Designing a minibinder against a ribonuclease P protein

The target is the ribonuclease P protein component from an uncultured Desulfovibrio species.

Target sequence: MEKGQAPAPDAGGNVQRRTWPRERRIIRRAEYTACYESGRRFHTEHFLVFVRYGRGDSPAPARLGSAVSRKVGKAVLRNRIKRLLREFFRHHVRHIPDGTDIVVVAKRQAGEVALRQSDVDRQLGAVLRRLSKNLPV

Starting binder, the first template: MKMSSEEIREELADIFYSLLAAMEEAATKDPVLFAKFQFKLSVALKEGEEKNNPKLIAEKLLKVVEEFEKKYPSEEIAEDREELEEILKEQ

Co-folded model of the target and the binder:
Amino acid sequence: MEKGQAPAPDAGGNVQRRTWPRERRIIRRAEYTACYESGRRFHTEHFLVFVRYGRGDSPAPARLGSAVSRKVGKAVLRNRIKRLLREFFRHHVRHIPDGTDIVVVAKRQAGEVALRQSDVDRQLGAVLRRLSKNLPV
Amino acid sequence: MKMSSEEIREELADIFYSLLAAMEEAATKDPVLFAKFQFKLSVALKEGEEKNNPKLIAEKLLKVVEEFEKKYPSEEIAEDREELEEILKEQ
């Protein structure tokens, strides 16, 4: 007998690929107001990074949010910057402690240059390295 | 073209964080004032999200920005205010 329609995978690859970016990307700003109240701030050439550690209520994977307002550029550019940030997060999330929230704000000058993935990786990688040196054991 | 509710929410989230950064920069000598406005921004966002109403979020954020600008005007904050006004005008 055929199995019901219940667990027919909607596309196999869709599940893994689409679940990852959405769950990791979305930090609801209202839910994480404490990130900028009690977190740390790091400046890079093109970004301002807010980091909050130790959300202790429940184990939760690290989360990344981004903010790229219209002052940075037109929609195509803003979406490209957001994609570069998500790609960085995807490669580094396993090295960020659970319960850590990170919000990356693009400065106006991020729209004045053609940022590449290597630029984002270098700047945010340096932030992560500084976090590692200062994290409580 | 007219923005969807989801697109408006994404814009408002971007503006919210842009305002936080710009207000902290503008009020570097007045951390008590900044903390007060940080709280006001958070309340505005939370209330609108609780009511599932992006127009309300924009309206509340705009009021907070206009109050802040009376003390610490800034070109970056004015740009964020104009984005909020543009969102409200399109409704």
């Amino acid at each position: 007998m055929e199995k019901g329609q219940a667990p027919a995978p909607d596309a196999g690859g869709n599940v893994q690929r689409r679940t990852w970016p959405r769950e990791r990307r979305i930090i609801r700003r209202a839910e994480y107001t404490a990130c900028y109240e009690s977190g740390r701030r790091f400046h890079t050439e093109h970004f301002l990074v807010f980091v909050r550690y130790g959300r202790g209520d429940s184990p939760a994977p690290a989360r990344l949010g981004s903010a790229v307002s219209r002052k940075v550029g037109k929609a195509v550019l803003r979406n490209r910057i957001k994609r570069l940030l998500r790609e960085f997060f995807r490669h580094h999330v396993r090295h960020i402690p659970d319960g850590t929230d990170i919000v990356v704000v693009a400065k106006r000058q991020a729209g004045e240059v053609a940022l590449r993935q290597s630029d984002v990786d270098r700047q945010l990688g340096a932030v992560l390295r500084r976090l590692s040196k200062n994290l409580p054991v | 073209m007219k923005m969807s509710s989801e697109e408006i929410r994404e814009e408002l989230a971007d503006i919210f964080y842009s305002l936080l950064a710009a207000m902290e920069e503008a009020a570097t000598k007045d951390p008590v004032l900044f903390a007060k406005f940080q709280f006001k921004l958070s309340v505005a966002l939370k209330e609108g999200e609780e009511k599932n109403n992006p127009k309300l979020i924009a309206e509340k954020l705009l009021k907070v920005v206009e109050e802040f600008e009376k003390k610490y005007p800034s070109e970056e904050i004015a740009e964020d205010r104009e984005e909020l006004e543009e969102i409200l005008k399109e409704q």

All structures and changes in binding described here are computational predictions, unconfirmed by measurement.

What happens when the binder changes from aspartate 14 to glutamate? The variant is superior by the score and becomes the template. On helix 1, Glu14 keeps the salt bridge to target Lys82 and contact with Ala67, but releases Val68 and Ser69. Elsewhere, binder Ser18 gains a hydrogen bond to target Ser69 and binder Glu83 a salt bridge to target Arg70, while other contacts lapse. The longer acid may let the interface settle differently.

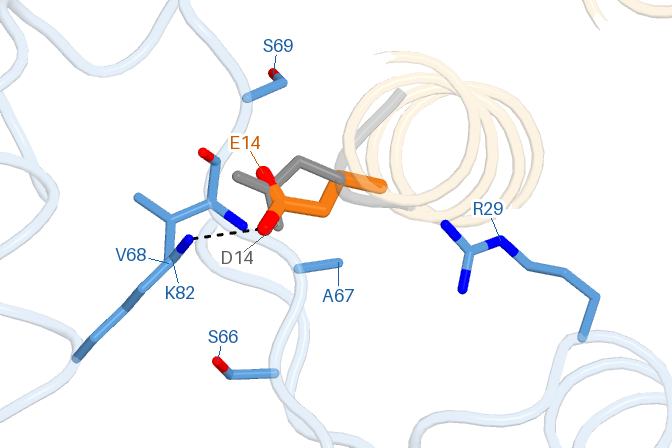
Aspartate 14 to glutamate, with the old side chain gray, the new one orange, and target residues including Ala67 and Lys82 blue. The close-ups each come from a single predicted structure, whose polar contacts are dashed; a bond that most other predictions lack is treated as absent in the text.

How does tyrosine 17 to methionine fare? It is inferior by the score. Binder Tyr17, on helix 1, hydrogen-bonds to the backbone of target Tyr32 and nestles among Tyr32, Tyr36, Phe50, Val103 and Val105. The variant cannot be placed reliably, but this hydrophobic patch probably favors tyrosine's large ring and hydroxyl.

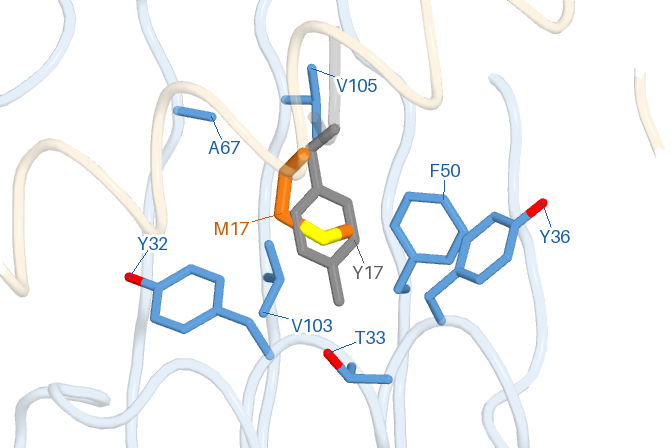
Tyrosine 17 to methionine, beside target Tyr32, Tyr36 and Phe50.

What about glutamate 24 to glutamine? By the score, this variant is inferior. The template's Glu24, on helix 1, forms a salt bridge with target Arg41. Glutamine's contacts are uncertain, but since it is similar in size and neutral, the charge seems to matter.

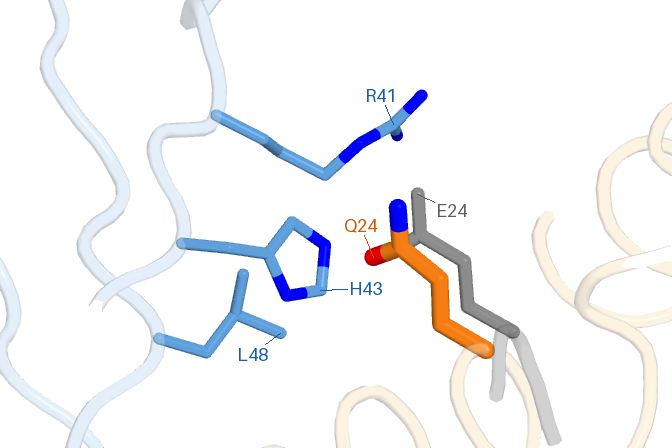
Glutamate 24 to glutamine, near target Arg41, His43 and Leu48.

What comes of pairing tyrosine 17 to histidine with glutamate 83 to serine? The result is far inferior by the score, with no dependable bound structure. Histidine offers the hydrophobic patch a smaller, more polar ring, and serine on helix 4 cannot retain the salt bridge to target Arg70. Either loss could be responsible.

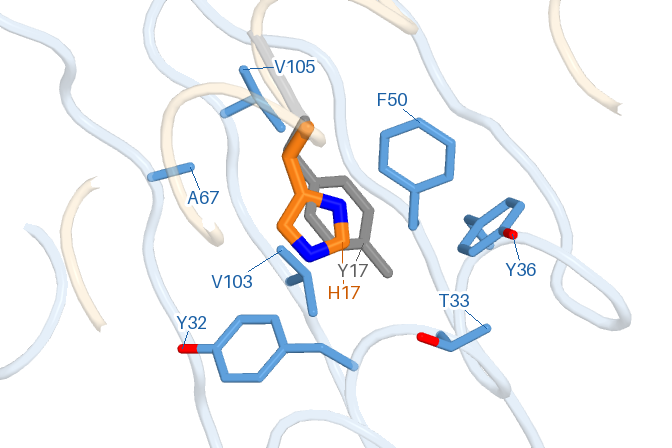
Tyrosine 17 to histidine, overlaid on the template's pose near target Tyr32, Tyr36 and Phe50.

How do serine 42 to leucine and lysine 46 to glutamate perform together? They prove inferior by the score. On the template's helix 2, Ser42 hydrogen-bonds to target Tyr36, while Lys46 touches target Thr33 and pairs with Glu37. The variant's placement is uncertain, but leucine lacks the hydroxyl, and the new acid might repel Glu37.

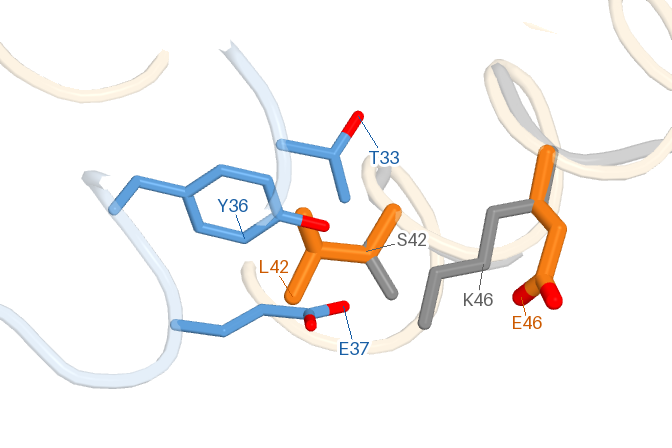
Serine 42 to leucine and lysine 46 to glutamate, overlaid on the template's pose by target Thr33, Tyr36 and Glu37.

What if arginine 9 to tyrosine accompanies tyrosine 17 to methionine? This combination is inferior by the score and yields no trustworthy complex. Binder Arg9, on helix 1, only grazes target Arg29. Methionine 17 is unfavorable alone, so the result says little about tyrosine 9.

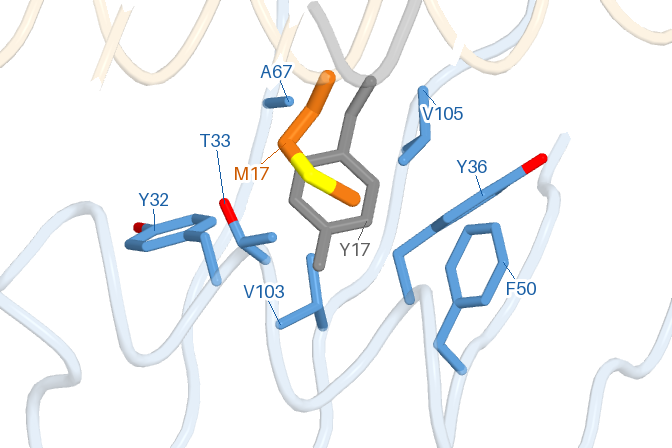
Tyrosine 17 to methionine, with target Tyr36, Val103 and Val105.

Where do glutamate 11 to aspartate and leucine 20 to glutamate lead? The variant is far inferior by the score. On the template's helix 1, Glu11 pairs with target Arg70, and Leu20 rests against target Tyr36 and Phe50. The new contacts are unresolved, though a shorter acid might miss the arginine, and burying a charge against aromatic rings is usually costly.

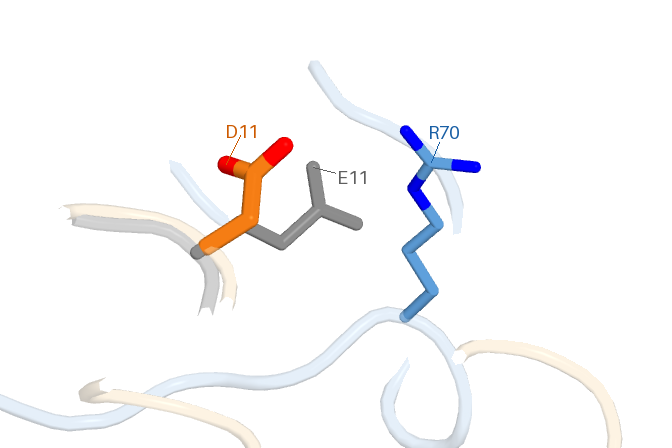
Glutamate 11 to aspartate, overlaid on the template's pose near target Arg70.

What follows from glutamate 14 to aspartate plus leucine 20 to glutamine? The pair is inferior by the score, and its position on the target is unclear. One edit reverses the earlier gain beside target Lys82; the other offers a polar amide to target Tyr36 and Phe50. Both plausibly contribute.

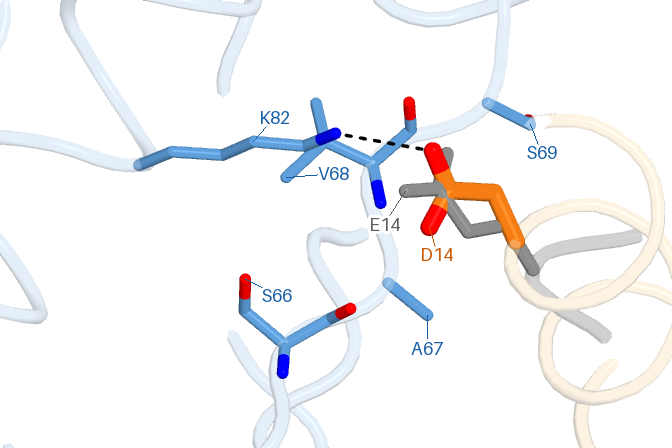
Glutamate 14 to aspartate, beside target Ala67, Val68 and Lys82.

How does serine 18 to asparagine with glutamate 76 to aspartate compare? It is superior by the score, and both edits enter the template. Binder position 18, on helix 1, trades hydrogen bonds with target Ser69 and Lys71 for packing against Ala67 and Ser69. On helix 4, Glu76 touches target Lys71 and Arg108 and hydrogen-bonds to the latter's backbone, whereas Asp76 forms salt bridges with both. Better charge pairing may explain the gain, though neither edit is isolated.

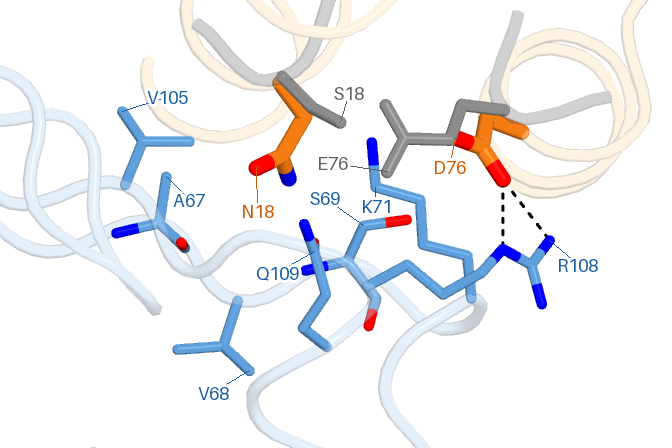
Serine 18 to asparagine and glutamate 76 to aspartate, near target Ser69, Lys71 and Arg108.

What is the effect of arginine 9 to tyrosine with glutamate 79 to isoleucine? The variant is superior by the score and takes over as template. Binder Arg9 now lies close to the similarly charged target Arg29, while Tyr9 makes no lasting contact. On helix 4, Ile79 retains contact with target Lys71 and adds Arg70. Reduced repulsion, packing along those side chains' hydrocarbon stems, or both may help.

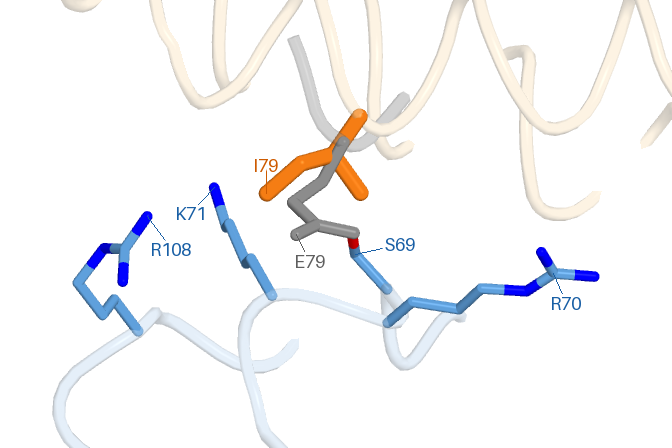
Glutamate 79 to isoleucine, beside target Arg70 and Lys71.

What does lysine 46 to alanine do? It leaves the design inferior by the score. The binder's lysine reaches target Thr33 and forms a salt bridge with Glu37, whereas alanine holds neither. This suggests that a long, positive side chain is useful here.

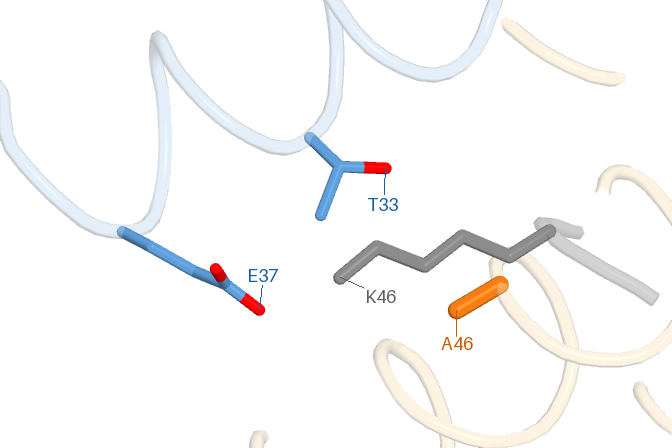
Lysine 46 to alanine, opposite target Thr33 and Glu37.

And glutamine 38 to lysine? This variant comes out inferior by the score. Either side chain, projecting from helix 2, lies against target Tyr36, but lysine brings a positive charge close to target Arg41. Repulsion is the likely cost.

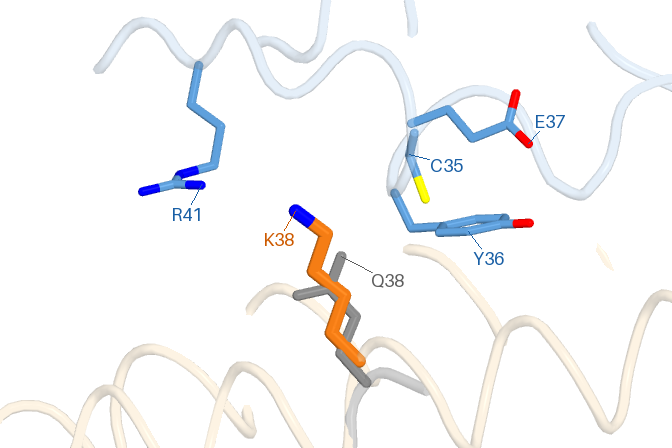
Glutamine 38 to lysine, near target Tyr36 and Arg41.

What if glutamine 38 to lysine comes with aspartate 80 to leucine? Together they are inferior by the score. Binder Lys38 gains a backbone hydrogen bond with target Tyr36 but still approaches Arg41. On helix 4, Asp80's hydrogen bond to target Ser69 gives way to a glancing leucine contact, and binder Asn18 leaves target Ala67. Since the lysine is unfavorable alone, leucine's share is unclear.

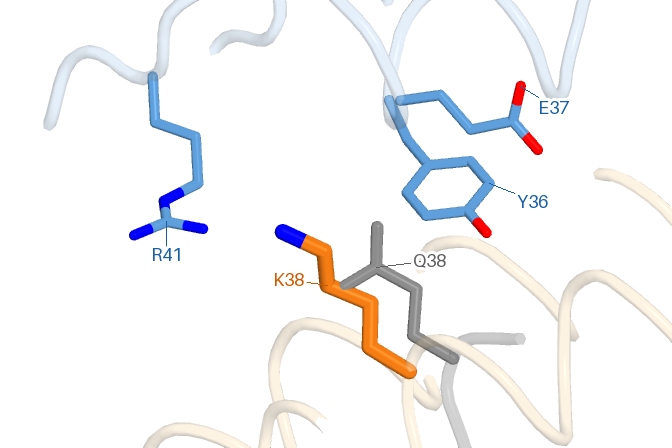
Glutamine 38 to lysine, with target Tyr36, Glu37 and Arg41.

How do phenylalanine 34 to methionine and glutamate 86 to aspartate turn out? By the score they are superior, and both are carried forward. Their own contacts do not explain why: binder position 34, on helix 2, still just brushes target Arg41, and position 86, on helix 4, still pairs with target Arg70. The benefit may be indirect, as binder Tyr9 gains packing and a backbone hydrogen bond with target Tyr32, and binder Phe16 reaches target Thr33.

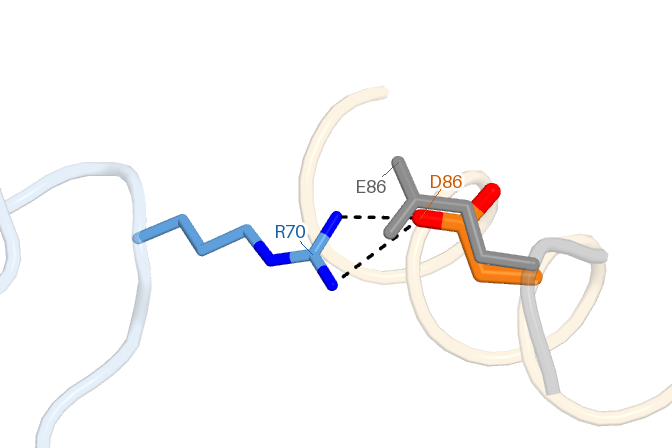
Glutamate 86 to aspartate, beside target Arg70.

What results from combining tyrosine 17 to methionine and glutamine 38 to lysine? This variant is far inferior by the score. Met17 occupies the hydrophobic patch but lacks tyrosine's hydrogen bonds to the backbone of target Tyr32 and Tyr36. Lys38 replaces a hydrogen bond to target Arg41 with a close approach of like charges. Binder Tyr9 and Phe39 also lose contacts. Each edit is unfavorable in an earlier template, so their costs probably accumulate.

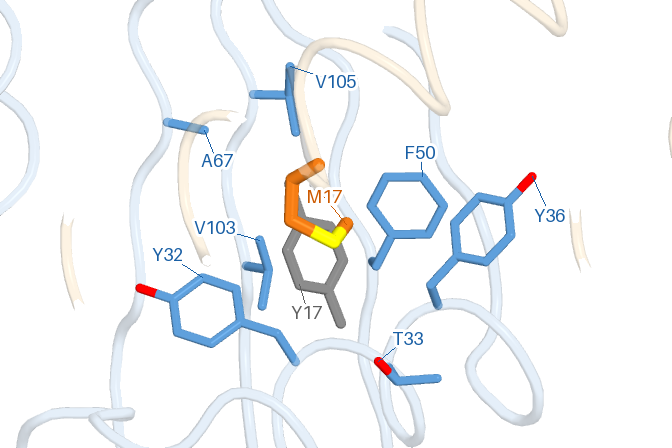
Tyrosine 17 to methionine, among target Tyr32, Tyr36 and Val105.

How does alanine 13 to valine with tyrosine 17 to methionine fare? The score marks it as far inferior. On helix 1, Val13 keeps alanine's contact with target Tyr32 and adds Arg29, which also gains a salt bridge from binder Glu49. However, the hydrogen bonds from position 17 disappear, binder Tyr9 leaves target Tyr32, and binder Leu20 leaves target Phe50. The additions apparently cannot offset these losses, and valine's own effect is unknown.

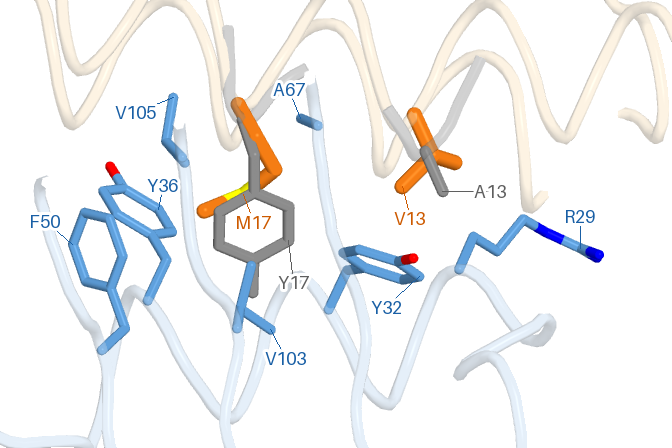
Alanine 13 to valine and tyrosine 17 to methionine, near target Arg29, Tyr32 and Phe50.

The best design is far superior to the start by the score, and its interface is predicted with confidence. It carries Tyr9, Glu14, Asn18, Met34, Asp76, Ile79 and Asp86.

Final binder: MKMSSEEIYEELAEIFYNLLAAMEEAATKDPVLMAKFQFKLSVALKEGEEKNNPKLIAEKLLKVVEEFEKKYPSEDIAIDREELEDILKEQ

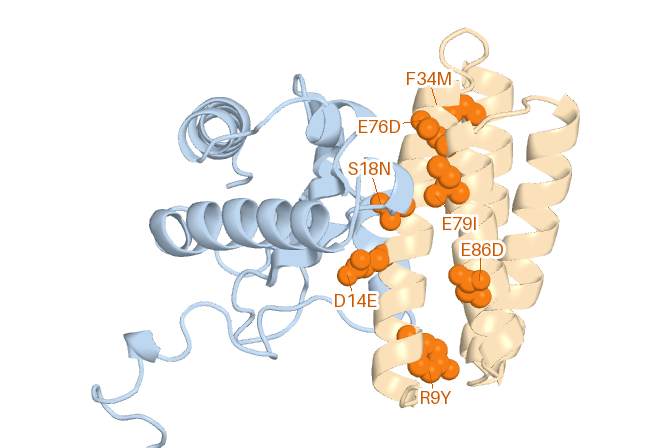
The final complex, with the target pale blue, the binder pale orange, and side chains that differ from the start as orange spheres.

The predictions favor a hydrophobic center that also makes hydrogen bonds. Binder Tyr17 supplies both features, contacting target Cys35, Phe50, Val103 and Val105 while bonding to the backbone of Tyr32 and Tyr36. Binder Phe16, Leu20, Gln38 and Ser42 surround target Tyr36.

Around this center, they favor complementary charges: binder Glu14 with target Lys82, Glu24 with target Arg41, Asp76 with target Arg108, Glu83 and Asp86 with target Arg70, and Lys46 with target Glu37. Single edits support Glu14, Tyr17, Glu24, Gln38 and Lys46, whereas the retained edits at positions 9, 18, 34, 76, 79 and 86 are supported only in pairs.

The predictions argue against replacing binder Tyr17, shortening Glu14, neutralizing Glu24, removing Lys46, or placing a positive charge near target Arg41. Less directly, they also discourage polar side chains at binder position 20.